# A nanobody against a Gordonia DNA-binding protein

A phenylalanine at the end of a helix offers its ring to the binder at this site on a DNA-binding protein from Gordonia. The binder is a nanobody. Every structure and every effect on binding described here is predicted by computation, not measured.

Target sequence, possibly a single domain: MTQTRKTATISLSEVRAMCEREAVVELRPALRIFGISEPTGYRMAKYCPDQLPFKVLRVGSRYKVPTASLLAALDIPAADADRQLTA

Starting nanobody: QVQLQESGGGLVEAGGSLRLSCLGSGLISEFDMIGWFRQAPGKEREFVASIFSIDDTTNYADSVKGRFTISRDNAKNTVYLQMSSLKPEDTAVYYCAGHKTGERGVWGQGTQVTVSS

Computed backbone of the complex, before any changes:
Amino acid sequence: MTQTRKTATISLSEVRAMCEREAVVELRPALRIFGISEPTGYRMAKYCPDQLPFKVLRVGSRYKVPTASLLAALDIPAADADRQLTA
Amino acid sequence: QVQLQESGGGLVEAGGSLRLSCLGSGLISEFDMIGWFRQAPGKEREFVASIFSIDDTTNYADSVKGRFTISRDNAKNTVYLQMSSLKPEDTAVYYCAGHKTGERGVWGQGTQVTVSS
């Protein structure tokens, strides 16, 4: 057994833990949750952010994903339940 | 809001094939991305496949690449998941999900796929 954790698979525990620790997460983990390749994901974040399954914010030269948007897309309750926070 | 309904699940022997369908109560093209997730007993929900509405780019989990194909037929308002070379590890409830940026995902009720050896 063992591993399992990871990388290309959505772990509800991992997503919930990440979202409880941070108000935003990096784009790469969010892309992995939805199986979106990095070339596609970064191109869409730059040119078509309104086509991704979650919101993307640009912070300097990096892209971030609000954790509330990610939980909503996955239909996972947040600790504060159902409140939507816009970044 | 568009609702999603899956169909096509069932019992199949290992090595077999099955096609799942996801029908929308309204236009599925209103979603930015539509896809399939699955949840096996005792495990967490995991991504399987998705297709972007803007350009039909497809994405697959590594565990299903080469065996599963997602497609969309806008005339029938349906997204399909063609599953081939099925393994017992593919046994799960399969959920269709539709996503628009910044909104809560829309999820179907799920359809059971059971692969026996």

Residues are numbered sequentially along each chain, with no antibody scheme. The phenylalanine is target Phe34, initially surrounded by binder Met33, Phe37, Phe47 and His99. All replacements are in the binder, and each variant is made from and compared with the template, the best design so far.

## The CDR2 and CDR3 loops

What happens with Ile54 to Tyr in CDR2, plus Gly102 to Lys and Arg104 to Tyr in CDR3?

Predicted affinity decreases sharply. In the template, Ile54 rests against target Gln51, Gly102 grazes target Lys55, and Arg104 forms a salt bridge with target Asp75. The variant has no reliable pose, but losing that charge pair and placing lysine near lysine could both hurt.

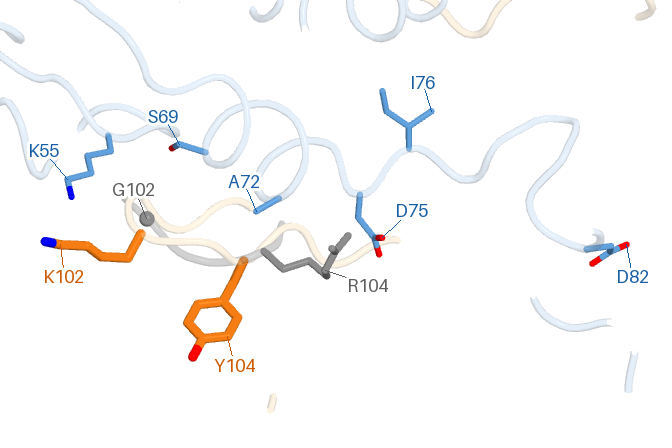
Arg104 to Tyr and Gly102 to Lys (old side chains gray, new orange), with target residues including Lys55, Ala72 and Asp75 in blue. Only one of the repeated predictions is pictured each time, with dashes for its possible hydrogen bonds; the discussion ignores those that don't recur across predictions.

How does Asn59 to Arg in CDR2 fare alongside Glu103 to Met in CDR3?

The pair greatly decreases predicted affinity. Asn59 lies against target Gly35 and Ile36, while Glu103 only brushes target Ala72 and Ala73. A long, charged arginine may fit poorly against that uncharged loop, though the new contacts cannot be modelled reliably.

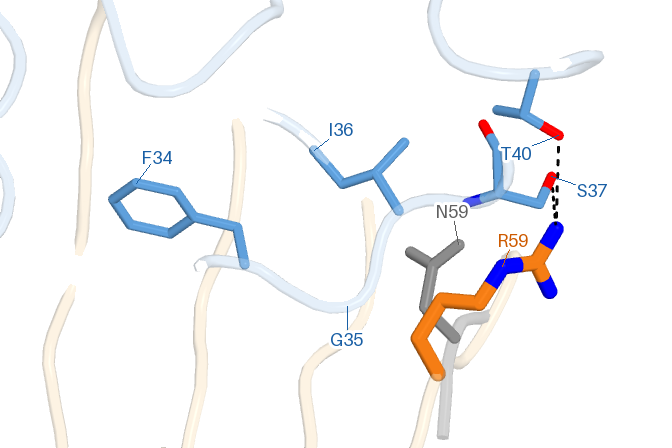
Asn59 to Arg, with target Phe34 through Ser37 and Thr40.

What follows from Ser50 to Ile and Phe52 to Val in CDR2, with Arg104 to Met?

A large decrease in predicted affinity follows. Ser50 skims target Phe34, and Phe52 covers the hydrophobic target residues Ile36, Met44 and Leu52. The variant's placement is uncertain, but valine is probably too short for this patch, and methionine cannot keep the salt bridge to target Asp75.

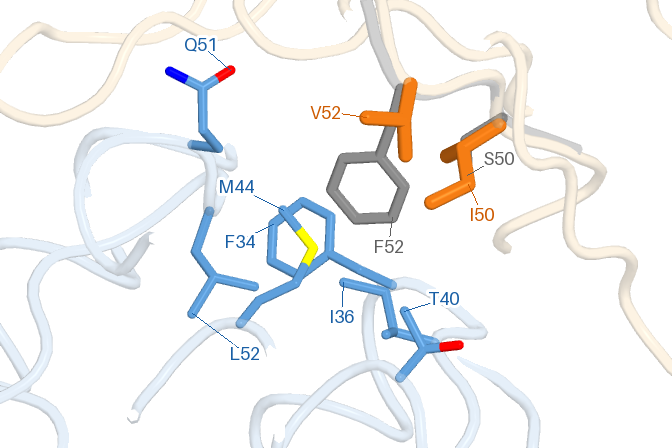
Phe52 to Val and Ser50 to Ile, laid onto the template's pose, with target Phe34, Ile36, Met44 and Leu52.

## The surface around target Gln51 and Pro53

What do Glu30 to Ser and Met33 to Leu do in CDR1?

Predicted affinity is essentially unchanged, so the template stays. Position 30 makes no lasting contact either way, and leucine meets target Phe34 and Pro53 as methionine does, suggesting that either hydrophobic side chain serves. Elsewhere, binder Arg104 lies closer against target Asp75, while binder His99 and Trp107 loosen their contacts with target Ala73.

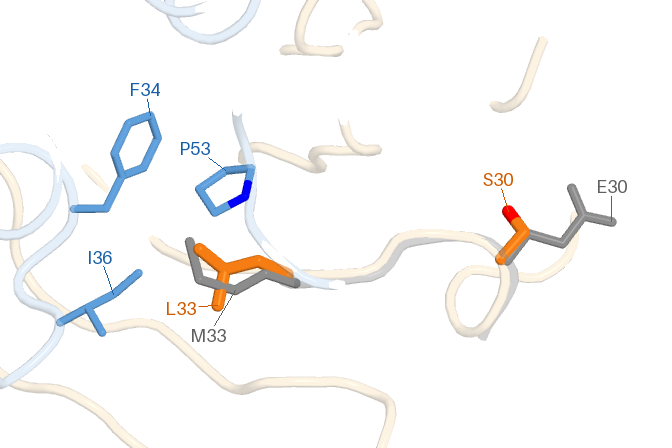
Met33 to Leu and Glu30 to Ser, with target Phe34, Ile36 and Pro53.

What is the effect of Asp32 to Gly in CDR1 with Ser53 to Arg in CDR2?

Predicted affinity increases greatly, and this variant becomes the template. Asp32 lies against target Gln51, whereas glycine only grazes target Asp50 and Gln51. Arg53 brushes target Gln51, where serine has no steady contact.

The added contacts come mainly from neighbors: binder Phe52 reaches target Gln51, and binder Ile54 gains contact with target Cys48 and a backbone hydrogen bond to target Gln51. Removing bulk and negative charge near target Asp50 may let CDR2 settle closer, although neither replacement is tested alone.

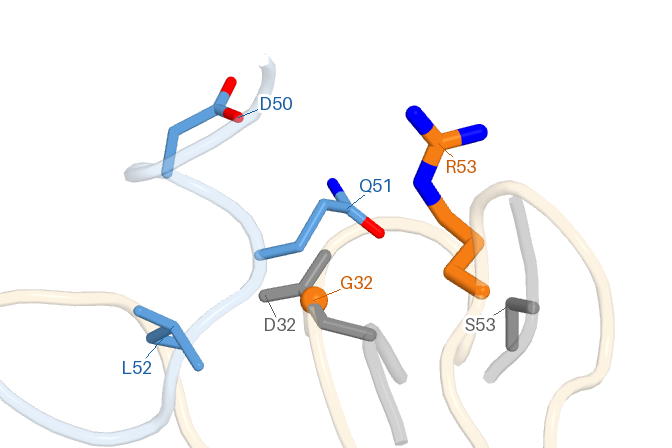
Asp32 to Gly and Ser53 to Arg, with target Asp50, Gln51 and Leu52.

What comes of Phe52 to Leu together with Asn59 to Lys?

Predicted affinity decreases markedly. Phe52 spans target Ile36, Thr40, Met44, Gln51 and Leu52, of which leucine keeps only Ile36. Position 59 trades target Ile36 for Gly35. Hydrophobicity without the broad ring seems insufficient at position 52, though the lysine may share the blame.

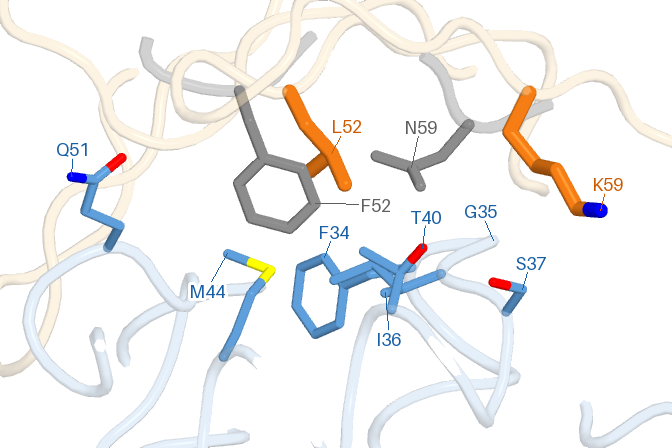
Phe52 to Leu and Asn59 to Lys, with target Gly35, Ile36, Thr40, Met44 and Gln51.

How does the template respond to Arg53 to Lys, Ile54 to Ala and, in CDR3, Thr101 to Ile?

Its predicted affinity decreases steeply. Lysine grazes target Gln51 as arginine does, but alanine gives up Ile54's contacts with target Met44 and Cys48. Ile101 touches target Asp50, Phe54 and Lys55, yet loses threonine's hydrogen bonds to the backbone of target Pro49, Asp50 and Leu52. Both the shorter side chain and the missing hydroxyl plausibly contribute.

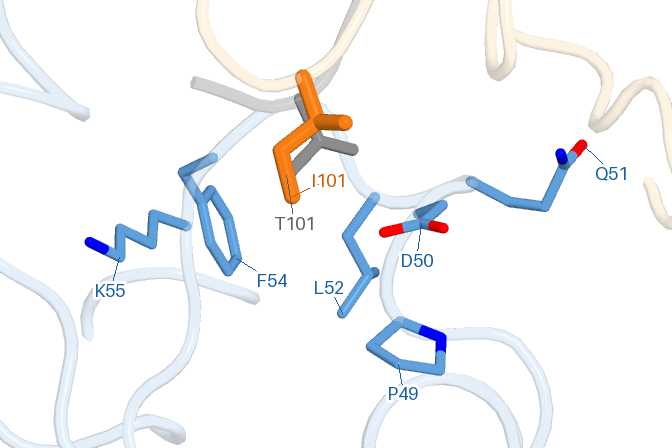
Thr101 to Ile, with target Pro49, Asp50, Leu52, Phe54 and Lys55.

What about Met33 to Leu and Ile34 to Val in CDR1, with His99 to Phe in CDR3?

Predicted affinity increases, and all three replacements enter the template. Leu33 keeps target Pro53 but releases target Phe34, and binder position 34 stays clear of the target. Phe99 retains histidine's contacts with target Pro53 and Ala73 and adds target Phe34. A nonpolar ring in this hydrophobic spot is a plausible source of the gain, but it is not isolated.

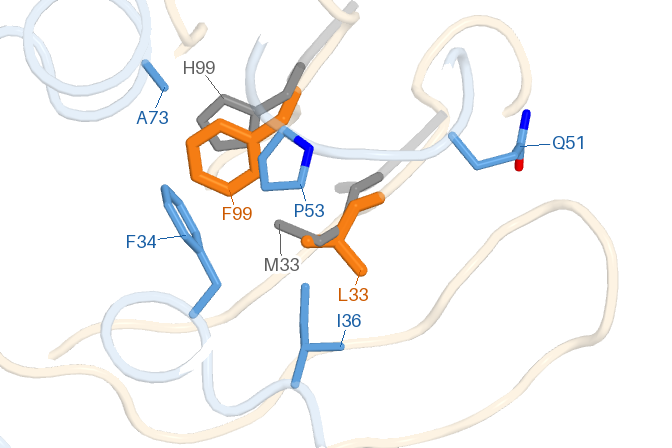
His99 to Phe and Met33 to Leu, with target Phe34, Pro53 and Ala73.

Where does Gly32 to Asn lead when paired with Thr57 to Ile in CDR2?

It leads to a decrease in predicted affinity. Asn32 lies more firmly against target Gln51 and hydrogen-bonds to the backbone of target Asp50. Ile57 extends threonine's light touch on target Thr40 to Arg43 and Met44. However, binder Phe52 loses target Thr40 and Gln51, and binder Ile54 loses target Met44, which may outweigh the new bond.

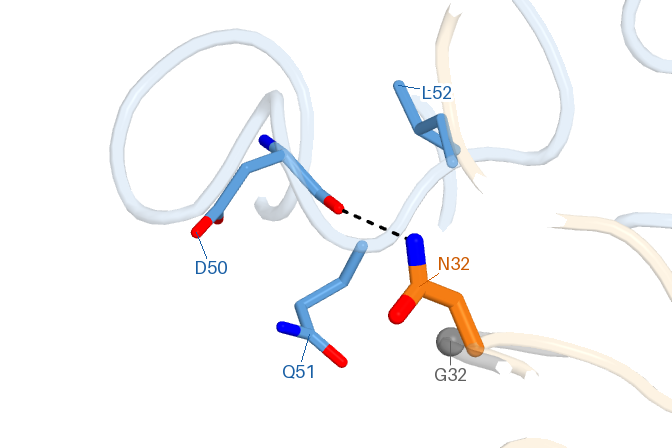
Gly32 to Asn, with target Asp50, Gln51 and Leu52.

What results from Gly32 to Ser, Phe99 to Ile and Arg104 to Lys?

The decrease in predicted affinity is large. Ser32 gains a hydrogen bond to the backbone of target Asp50, Ile99 touches the same residues as phenylalanine, and Lys104 keeps the salt bridge, so these contacts explain little. Nearby, binder Ile54 and Thr101 lose hydrogen bonds to the backbone of target Gln51 and Pro49, respectively, hinting at a shifted fit.

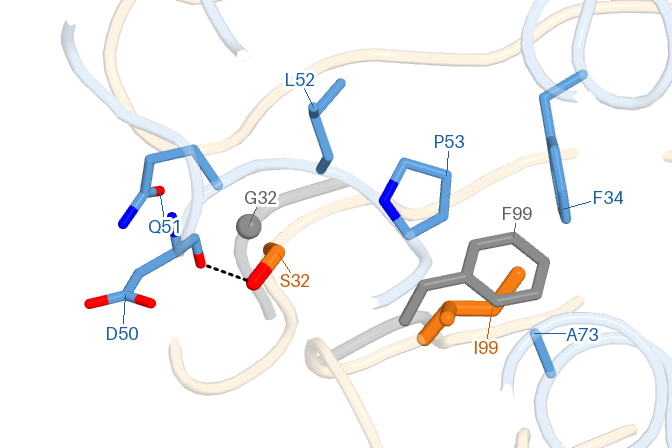
Phe99 to Ile and Gly32 to Ser, with target Phe34, Asp50, Gln51, Pro53 and Ala73.

## The patches around target Phe34 and Met44

What happens when Leu33 to Phe and Ile54 to His accompany Gly105 to Tyr in CDR3?

Predicted affinity decreases substantially, and no dependable pose emerges. In the template, Leu33 meets target Pro53, Ile54 meets target Met44, Cys48 and Gln51, and Gly105 shares a backbone hydrogen bond with target Ala72. Rings could crowd any of these positions.

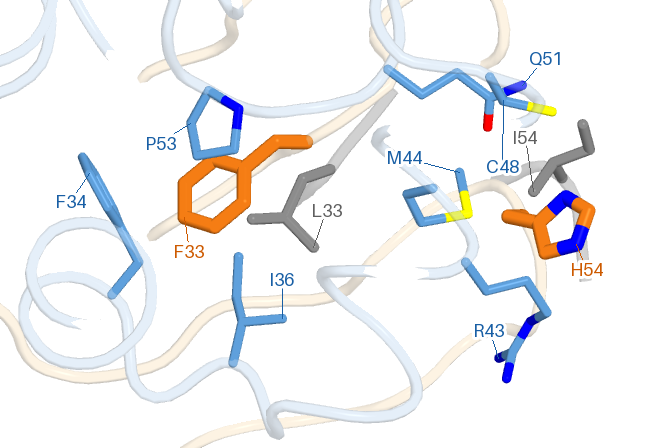
Ile54 to His and Leu33 to Phe, with target Phe34, Met44, Cys48, Gln51 and Pro53.

How do Phe52 to Tyr, Gly102 to Asn and Gly105 to Tyr perform?

Together they decrease predicted affinity by a wide margin, leaving the new contacts unclear. Tyr52 could push a hydroxyl into the hydrophobic patch around target Met44. Alternatively, CDR3 may need its glycines to lie close to target Lys55, Ser69 and Ala72.

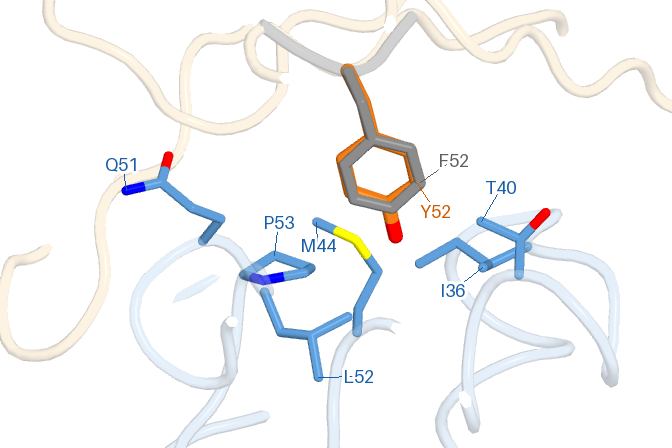
Phe52 to Tyr, with target Ile36, Thr40, Met44, Gln51 and Leu52.

What do Ser50 to Asn and Asn59 to Ala bring?

Predicted affinity holds about level, and the template is retained. Asn50 turns serine's light touch on target Phe34 into a hydrogen bond to its backbone, while Ala59 loses target Ile36 and only skims Gly35. Binder Phe37 and Glu44 also lose side-chain packing against target Phe34 and Leu12, respectively. Gains and losses may cancel.

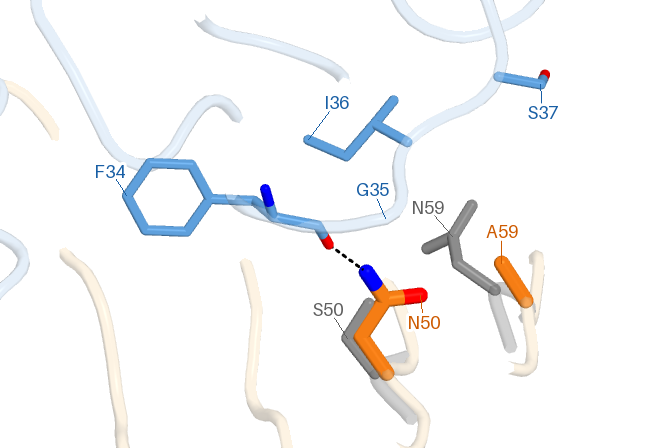
Asn59 to Ala and Ser50 to Asn, with target Phe34 through Ser37.

What is the outcome of Gly32 to Lys, Phe52 to Lys and Arg53 to Trp?

Predicted affinity decreases heavily. Lys32 lies against target Gln51, but Trp53 finds no steady partner, and Lys52 keeps only target Met44 from the ring's footprint. Binder Ile54 also loses target Met44 and its hydrogen bond to target Gln51. A charged, flexible chain is probably a poor cover for this patch.

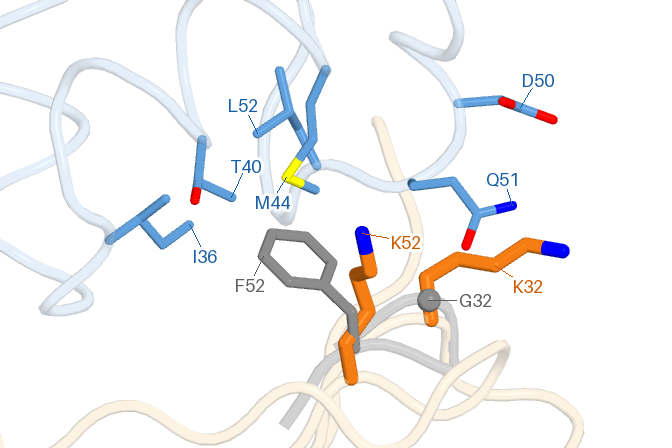
Phe52 to Lys and Gly32 to Lys, with target Ile36, Met44, Gln51 and Leu52.

What does Phe52 to Pro do in combination with Arg53 to Val?

The combination decreases predicted affinity severely. Val53 sits more firmly against target Gln51, but Pro52 retains only target Thr40. Binder Ser50 gains hydrogen bonds to the backbone of target Phe34 and Gly35, while binder Arg45 and Ile54 lose theirs to target Leu74 and Gln51. Proline likely leaves the patch uncovered and may reshape CDR2.

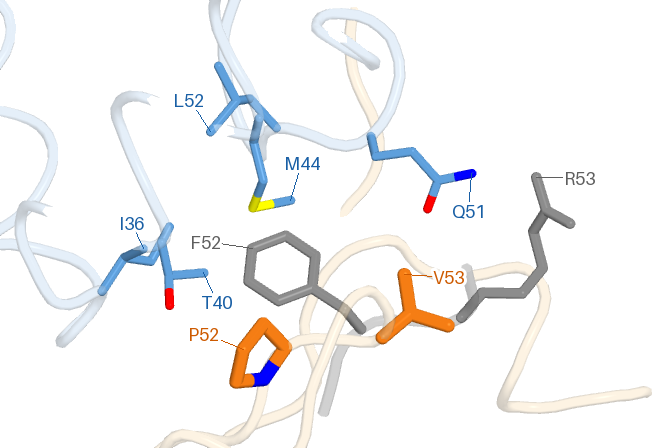
Phe52 to Pro and Arg53 to Val, with target Ile36, Thr40, Met44, Gln51 and Leu52.

What follows Asn59 to Lys with Phe99 to Leu?

Again predicted affinity decreases sharply, with no trustworthy pose. The template's Asn59 lies against target Gly35 and Ile36, and its Phe99 against target Phe34, Pro53 and Ala73. Either the added charge or the loss of the flat ring could be responsible.

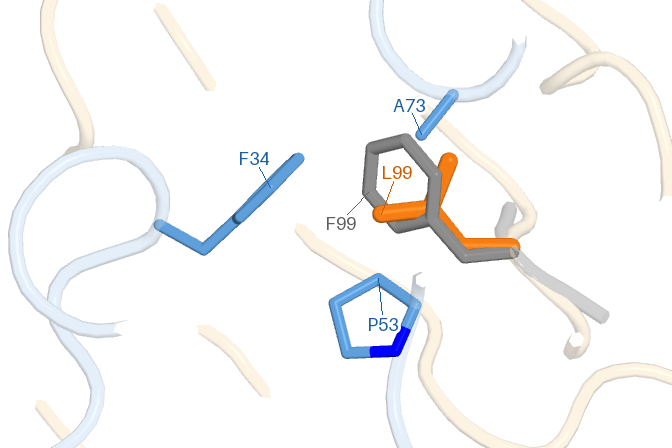
Phe99 to Leu, with target Phe34, Pro53 and Ala73.

## The whole interface

The best design carries Asp32 to Gly, Met33 to Leu, Ile34 to Val, Ser53 to Arg and His99 to Phe. Its predicted affinity increases greatly over the start, and its interface is modelled with confidence.

Final nanobody: QVQLQESGGGLVEAGGSLRLSCLGSGLISEFGLVGWFRQAPGKEREFVASIFRIDDTTNYADSVKGRFTISRDNAKNTVYLQMSSLKPEDTAVYYCAGFKTGERGVWGQGTQVTVSS

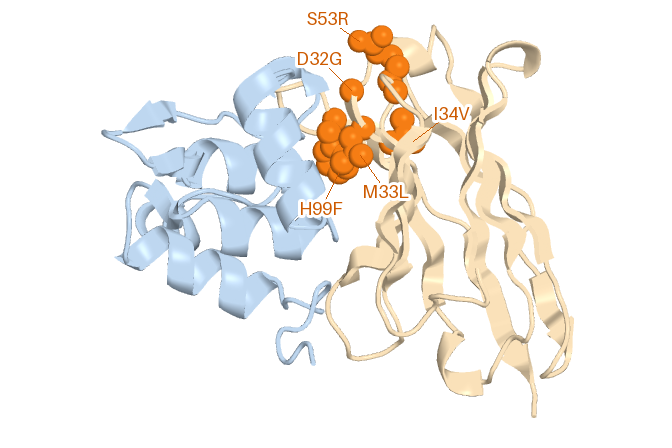
The final complex, with the target pale blue, the binder pale orange and the changed side chains as orange spheres.

Because replacements come in groups, preferences at single positions are inferences. The predictions favor phenylalanine at binder position 52, over target Ile36, Met44 and Leu52, and at binder position 99, against target Phe34, Pro53 and Ala73. Near target Gln51, they favor the binder's Gly32 and Arg53 together, with hydrophobic Ile54 reaching target Met44 and Cys48.

In CDR3, the favored design keeps Thr101's hydroxyl for the target backbone, a positive charge at 104 for target Asp75, and glycines at 102 and 105. Framework residues Phe37, Glu44, Arg45, Phe47 and Trp107 also carry the interface, but are never varied.

The predictions argue against replacing binder Phe52, and against aliphatic side chains at 99, long positive ones at 59, and any of the side chains tried at 32, even those that add a hydrogen bond.